Researcher: Which surface does this minibinder cover on its target, the Thoeris protein ThsB TIR-like domain-containing protein?

Target: MPELRNYRIFISHAWRYNEEYYRLVELLDRAPYFIYANYSVPEHDAFAEMTSAQLTDQIQAQIRPVQVVLIISGLYVNYSEWIQYEMDCAYSLHKPILAIQPWGSTNMPRQISQIANEIVGWNTDSIVDAIRRLA

Starting binder: QEFPLSIEMNGQDPLIIDGIVHMKAVIMGEVYEDEVDVSGLSDEEFDKIMDEADEELIEIIRKKLEENQ

Backbone model:
């Protein structure tokens, strides 16, 4: 039996539950011997009525415990202000940043490539191995 | 080998509300809940208490895996 560890992660998804977010969670859930806690800002009604200031405070609170912040780079084109804020928060809290390459595109946003500690493609082994290295 | 783990929705996404981390996990059909007060902690104290909570969860999981072996 391999050594077990609970990985605390935050997935930057711009407050949007989209196909790429669910695909990433599915990949992580299927990884053998990989246990993680998802500190991403949830869809729950508790956050639906937040002001910008309240959401900012909540994002900081959710990132503080995590060991690695994951960026779904394909979302940056449409949600750059939200993703940038989450990246800046991770950076200010000294969290390693793992960027996942855009699905179906070769372009990695410069803002992400400049700050990411590691960049991986859309496959379970690469993503999980990177989380284990960065945490 | 596959872990037969499911983390229920309320425990899948830990929530930090008013300085309390709310955690819930469902392990082989059994619910485990915990709350950890992190208000006012230094970064070192914060990391230590979170690491201790992780160790408790992992011990529960390890025991469940051994029982099914």
């Amino acid at each position: 039996m391999p050594e077990l560890r609970n990985y605390r992660i935050f997935i930057s998804h711009a407050w949007r539950y989209n196909e790429e977010y669910y695909r990433l969670v599915e990949l992580l859930d299927r990884a053998p011997y990989f246990i993680y806690a998802n500190y991403s800002v949830p869809e729950h009604d508790a956050f639906a009525e937040m002001t910008s200031a309240q959401l900012t405070d909540q994002i900081q609170a959710q990132i503080r415990p995590v060991q690695v912040v994951l960026i779904i780079s394909g979302l940056y084109v449409n949600y750059s202000e939200w993703i940038q804020y989450e990246m800046d928060c991770a950076y200010s809290l000294h969290k390693p940043i793992l960027a996942i390459q855009p699905w179906g595109s070769t372009n990695m946003p410069r803002q992400i490539s400049q700050i990411a500690n590691e960049i991986v493609g859309w496959n379970t082994d690469s993503i999980v191995d990177a989380i284990r290295r960065l945490a | 080998q596959e872990f037969p783990l499911s983390i229920e929705m309320n425990g899948q996404d830990p929530l930090i509300i008013d300085g309390i981390v709310h955690m819930k996990a469902v392990i082989m059909g059994e619910v485990y809940e915990d709350e950890v007060d992190v208000s006012g902690l230094s970064d070192e104290e914060f990391d230590k208490i979170m690491d201790e909570a992780d160790e408790e969860l992992i011990e529960i999981i390890r025991k469940k895996l051994e029982e099914n072996q």

Modeller: It covers the target's N-terminal stretch, neighbouring strands and loops, and one side of a helix. Nothing here was made or tested; structures and outcomes alike are computed. Residues are the binder's unless I label them as the target's.

Researcher: Are F46I and D54V likely to hurt the starting design's binding?

Modeller: Yes, predicted binding suffers badly. In the starting helix, F46 rests against target R64 and P65, while D54 hydrogen-bonds to target N6 and pairs with target R8. The variant cannot be placed reliably, perhaps because valine cannot replace those polar bonds. The start remains the current lead.

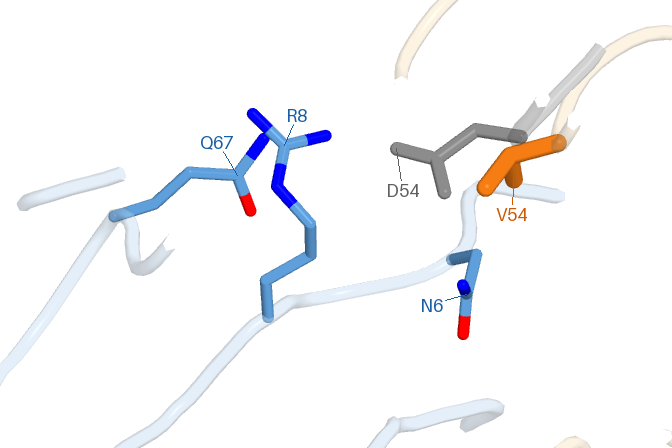
D54V overlaid on the earlier pose near target N6, R8 and Q67, with the old side chain gray, the new orange and the target blue. Dashes in these pictures mark polar contacts in a single prediction; some don't hold up in repeat predictions, and the text doesn't count them.

Researcher: Suppose P14F and I61L were present. Would the binder be poorer?

Modeller: Yes, much poorer in the prediction. Loop position 14 still meets target A37, N38 and Y39, and helix position 61 still touches target I35, so the contacts don't explain it.

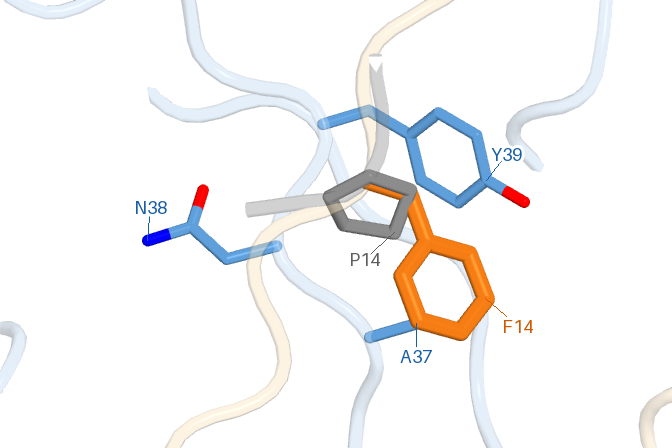
P14F beside target A37, N38 and Y39.

Researcher: Do M9S and L15M hold the target more firmly than the current lead?

Modeller: No, about as firmly, as modelled. Among these strand positions, M15 reaches target P42 and H44 besides target F47, while position 9 makes little contact either way. Ties are not carried forward.

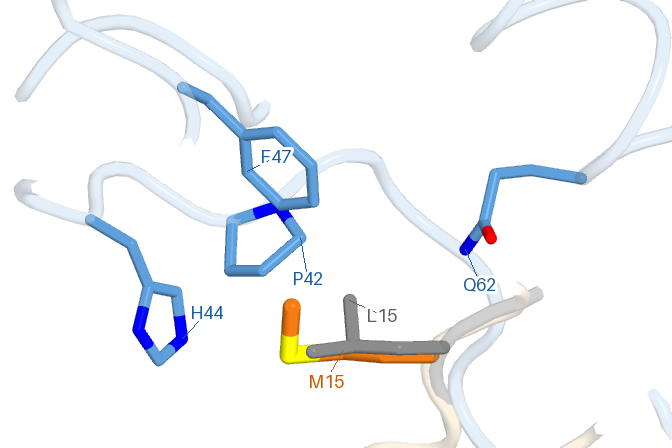
L15M near target P42, H44 and F47.

Researcher: Do L5M and L57M cost any binding?

Modeller: No, predicted binding holds. Loop position 5 trades target I35 for packing and a backbone hydrogen bond with target Y33. Helix residue L57 has only a glancing contact to lose.

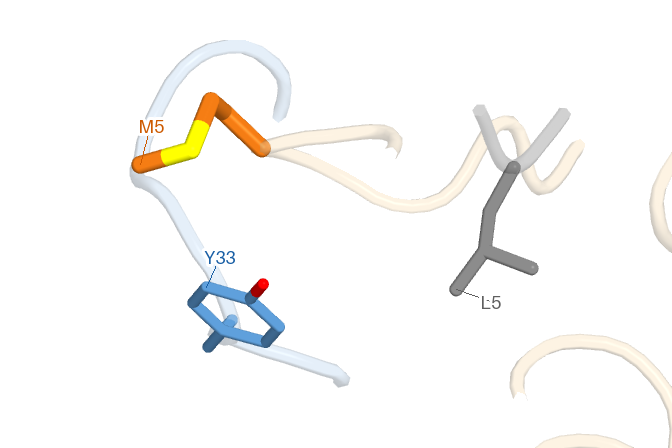
L5M by target Y33, with the old binder overlaid on the new pose.

Researcher: Are P14Q and F46Y likely to weaken the interaction?

Modeller: Yes, it is predicted to weaken. Both positions keep their partners, leaving the cause unclear, although L65 loses its contact with target M1.

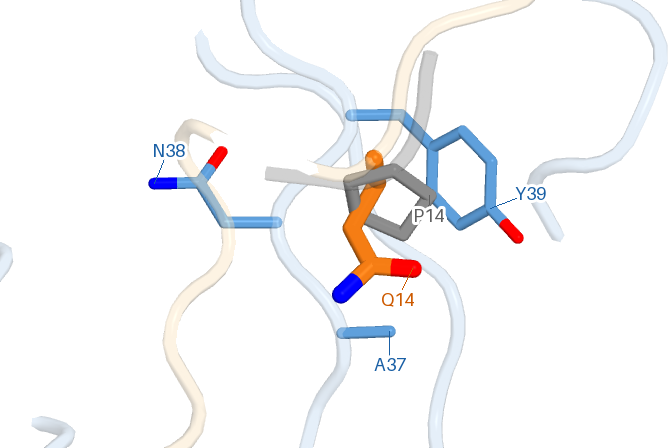
P14Q beside target A37, N38 and Y39.

Researcher: With I16P and D51I, would this be a poorer binder?

Modeller: Yes, a far poorer one is expected. Strand residue I16 normally nestles against target Y39, A61 and Q62, its backbone hydrogen-bonding to target Q58 and Q62, while D51 forms a salt bridge with target R8. All of that disappears and the binder sits differently. Proline lacks a backbone NH and isoleucine lacks charge, so either could be responsible.

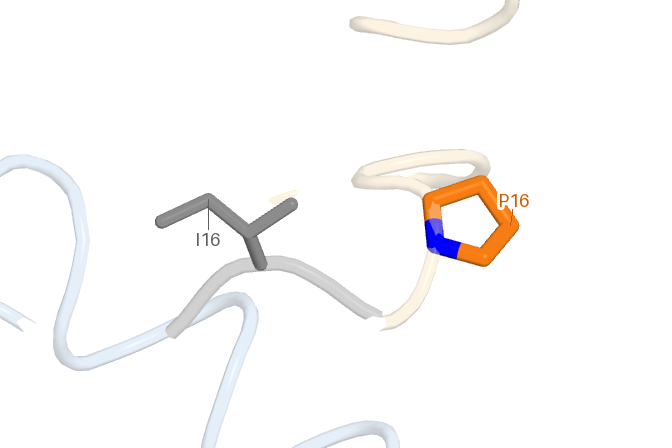
I16P, with the old binder overlaid on the new pose.

Researcher: Do D51P and D54N give a firmer hold?

Modeller: No, the computed hold is far weaker. Both acids that pair with target R8 are gone, and no dependable placement emerges. Proline may also disrupt the helix.

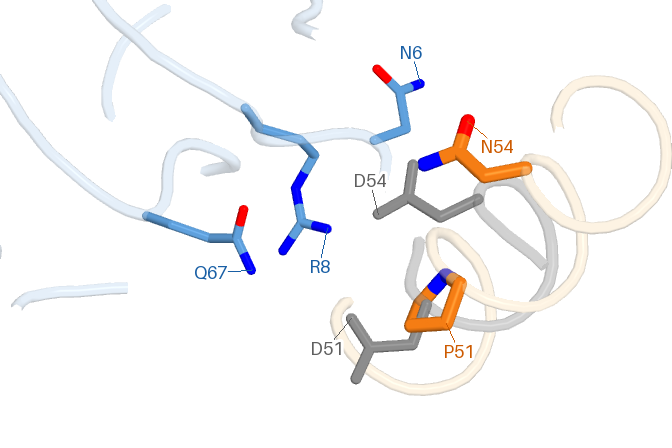
D51P and D54N with target N6, R8 and Q67.

Researcher: Is there a cost to Q1H and I61E?

Modeller: Yes, a large predicted loss. H1 merely brushes target P32. Position 61 goes from packing against target I35 to grazing it, and L65 leaves target M1. A charge probably suits that hydrophobic spot poorly, though the variant with leucine there also fares badly, so shape may matter too.

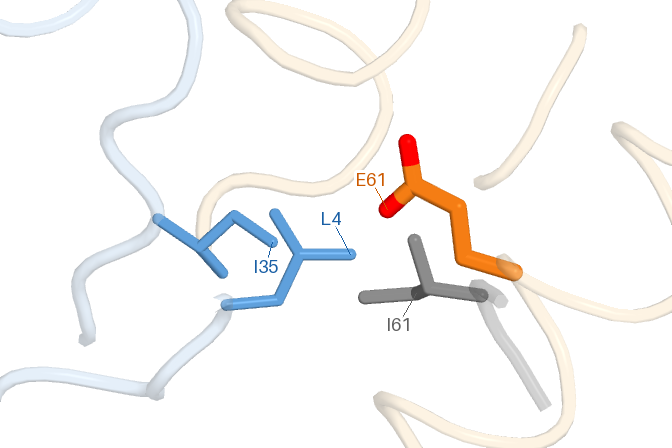
I61E near target L4 and I35.

Researcher: Should M9I and L15V hurt the interaction?

Modeller: No, it is expected to stay about the same. I9 picks up target I35, and V15 keeps target F47 while adding target P42. Extra contacts need not mean an advantage.

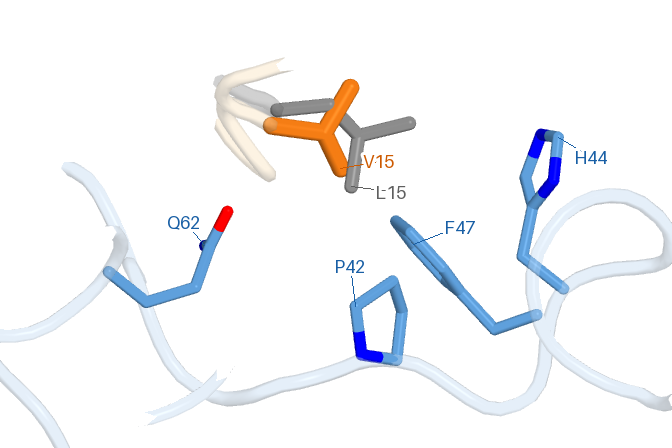
L15V near target P42, H44 and F47.

Researcher: Suppose the variant has P14L and I58V. Is it poorer?

Modeller: Yes, poorer as modelled. In the helix, the shorter V58 keeps target L4, R5 and N6 but loses target I35. L14 stays on target A37 and Y39, yet the binder shifts, and I16 stops packing against target A61 and Q62. Either edit might cause the shift.

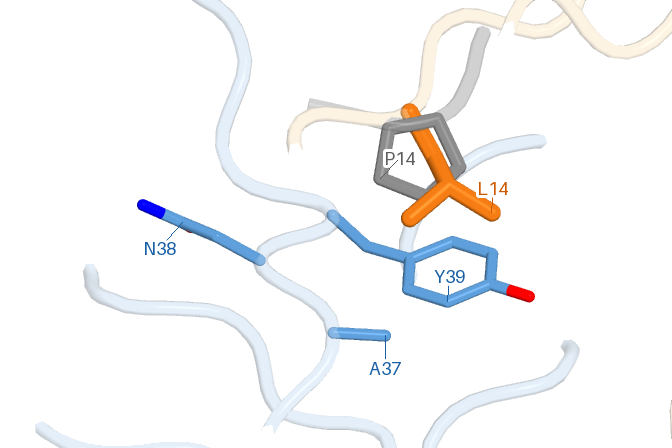
P14L beside target A37, N38 and Y39.

Researcher: Is the target bound more firmly with M9K and F46Y?

Modeller: No, much less firmly, by prediction. The binder sits differently, although Y46 still meets target R64 and P65, and K9, like M9, has no stable partner. Both variants with F46Y lose ground, hinting that the hydroxyl is unwelcome, but neither isolates it.

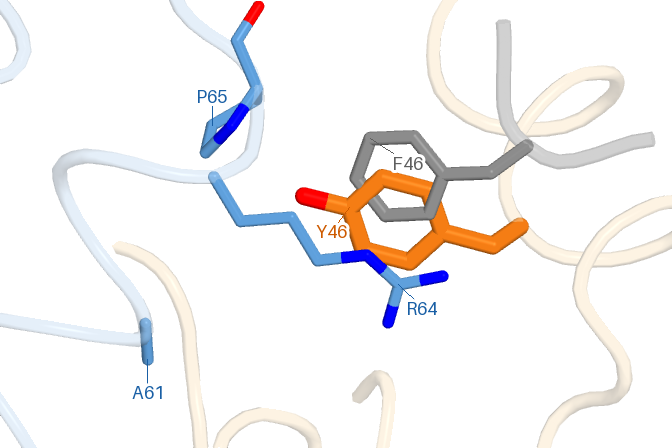
F46Y near target A61, R64 and P65.

Researcher: Do L41K and L57H cost anything?

Modeller: No, computed binding holds. Loop position 41 hydrogen-bonds to target R64 through its backbone, which presumably frees the side chain to vary. H57 only skims target N6 and I35.

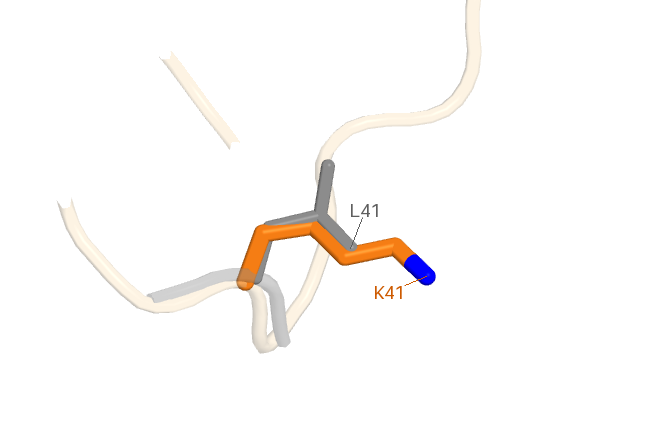
L41K on the binder.

Researcher: Are M50W and R62Q likely to do harm?

Modeller: Yes, severe harm is predicted. Helix residue M50 lies against target R8, and tryptophan also reaches target Y39 and P65. However, D51 loses its salt bridge to target R8, L41 its bond to target R64, and L15 its contact with target F47. The bulky ring may pry the surfaces apart, while position 62 stays marginal.

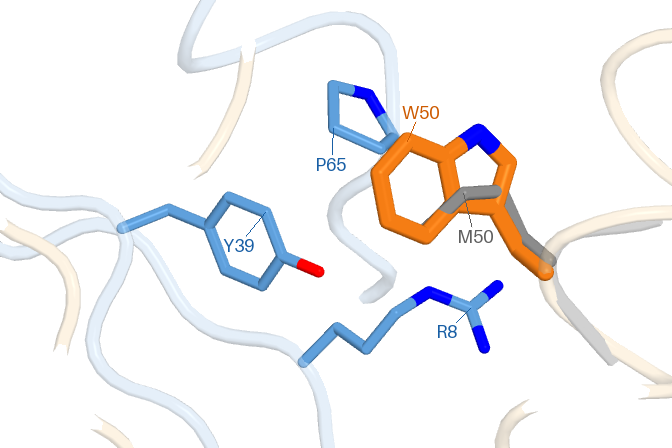
M50W among target R8, Y39 and P65.

Researcher: Would L5Y and L57A make a poorer binder?

Modeller: Yes, the prediction is poorer. Y5 gives up target I35 and only grazes target R30, P32 and Y33, while A57 loses a faint touch on target N6. E8 also sits near target D29, where like charges may repel.

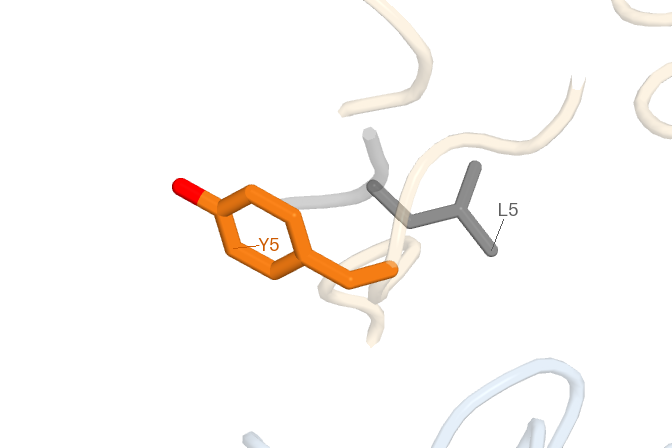
L5Y, with the old binder overlaid on the new pose.

Researcher: Do L41I and S42R tighten the hold?

Modeller: No, the modelled hold is about as firm. The backbone bond from position 41 to target R64 survives again, and its loop neighbour hardly meets that arginine before or after.

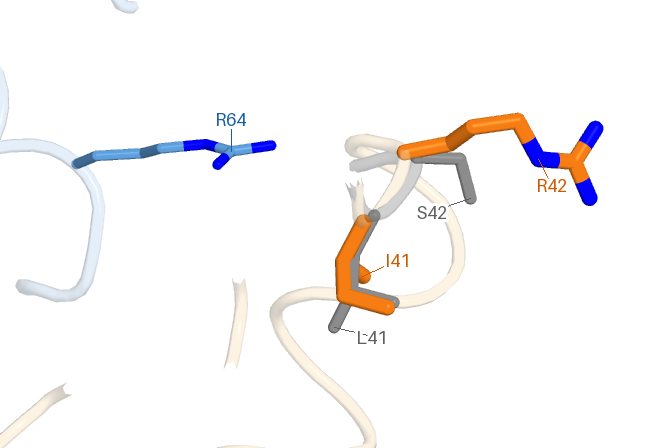
L41I and S42R near target R64.

Researcher: Does combining L5Y and P14L cost binding?

Modeller: Yes, a great deal of predicted binding. Position 5 loses target I35 and finds no lasting replacement. L14 keeps target A37 and Y39, but as in the other P14L variant, the binder shifts, I16 loses packing and L41 releases target R64. Proline's rigidity may help position the adjoining strand.

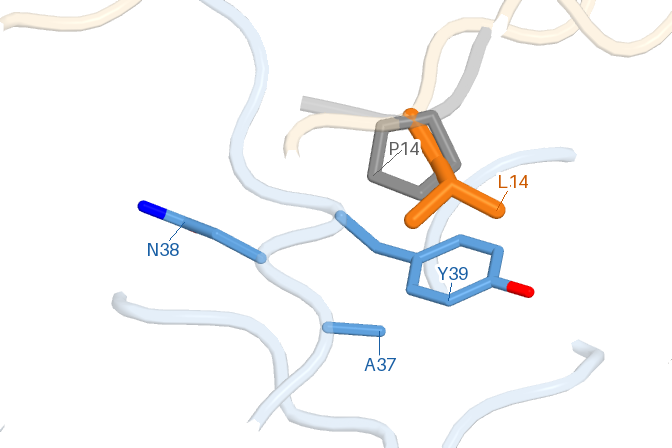
P14L with target A37, N38 and Y39.

Researcher: Are L15I and F46L likely to hurt?

Modeller: No, they are predicted to help. I15 keeps target F47 and adds target H44, while L46 covers target R64 and P65 as phenylalanine does. M9 gains target I35, and Q12 a hydrogen bond to target N6. The overall fit may be better, though similar gains appear in ties and neither edit is isolated. This variant becomes the current lead.

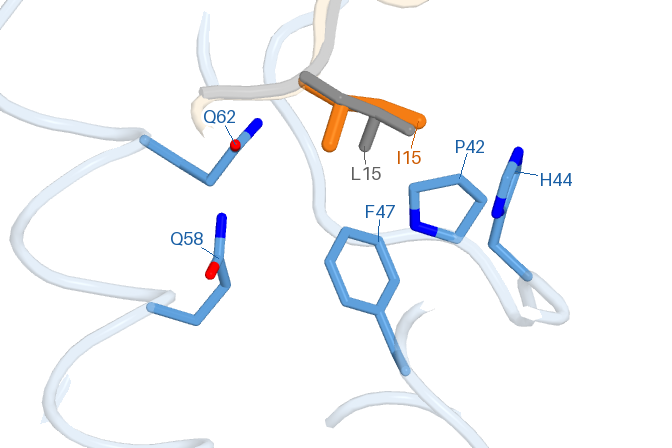
L15I near target P42, H44 and F47.

Researcher: Suppose F3Y and L65F are added to it. Is the binder poorer?

Modeller: No, about as good, as computed. Loop position 3 still only brushes target Y33, and helix position 65 still leans on target M1. P14 loses packing with target N38, and the current lead stands.

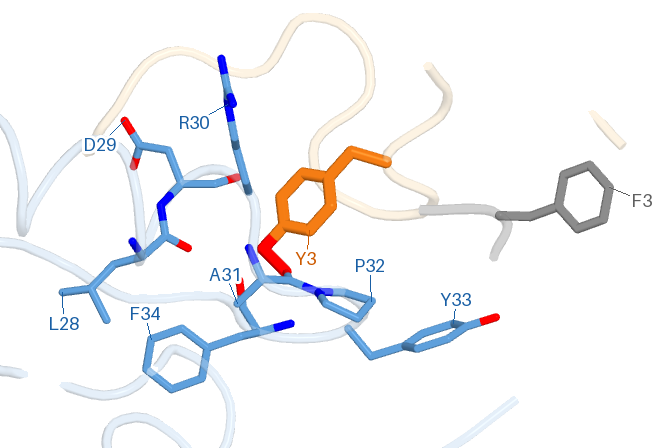
F3Y near target P32, Y33 and F34, with the old binder overlaid on the new pose.

Researcher: Do G11I and D13E leave the target bound more firmly than the current lead does?

Modeller: Yes, more firmly, by prediction. Strand residue G11 has no stable contact, whereas isoleucine rests on target A37. In the loop, the longer E13 lies against target N38, which aspartate scarcely reaches. This packing may outweigh Q12's lost contacts with target N6, Y36 and A37, though the edits' shares are unknown. Both are kept.

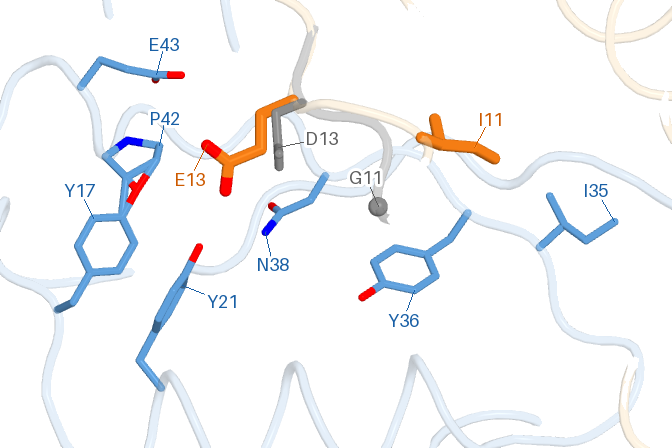
G11I and D13E near target I35, Y36 and N38.

Researcher: Which design is best overall?

Modeller: The one with G11I, D13E, L15I and F46L. It is predicted to bind better than the start, with a confidently modelled interface.

Final binder: QEFPLSIEMNIQEPIIIDGIVHMKAVIMGEVYEDEVDVSGLSDEELDKIMDEADEELIEIIRKKLEENQ

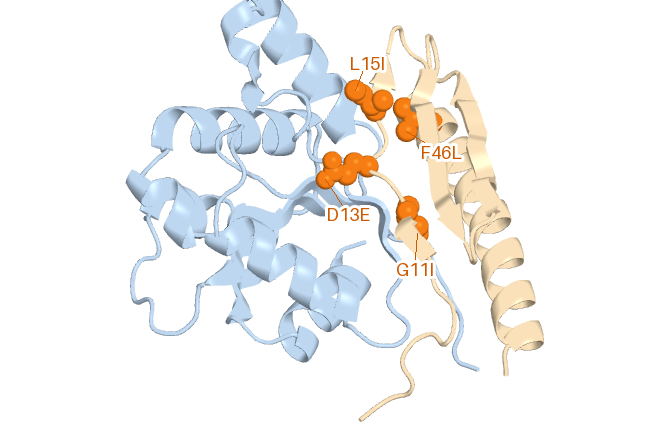
The final complex, with the target pale blue, the binder pale orange and the changed side chains as orange spheres.

Researcher: What does this target want from a binder?

Modeller: The edits come in pairs, so single-position preferences are inferences. Along the helix, the predictions favor acids facing the target's arginines: D51 and D54, joined by D47, at target R8, and D43 at target R64. They also favor moderately sized hydrophobic side chains, with L46 on target R64 and P65, M50 on target R8, and I58 and I61 on target I35.

On the strands and loop, they favor keeping P14 and I16, whose backbones bond to target Q62, together with I11 on target A37, E13 on target N38 and isoleucine at 15. Positions 3, 41, 42, 57 and 65 appear more tolerant.

They disfavor removing the acids at 51 and 54, replacing P14, and introducing proline at 16 or 51, tyrosine at 5 or 46, tryptophan at 50, or glutamate or leucine at 61.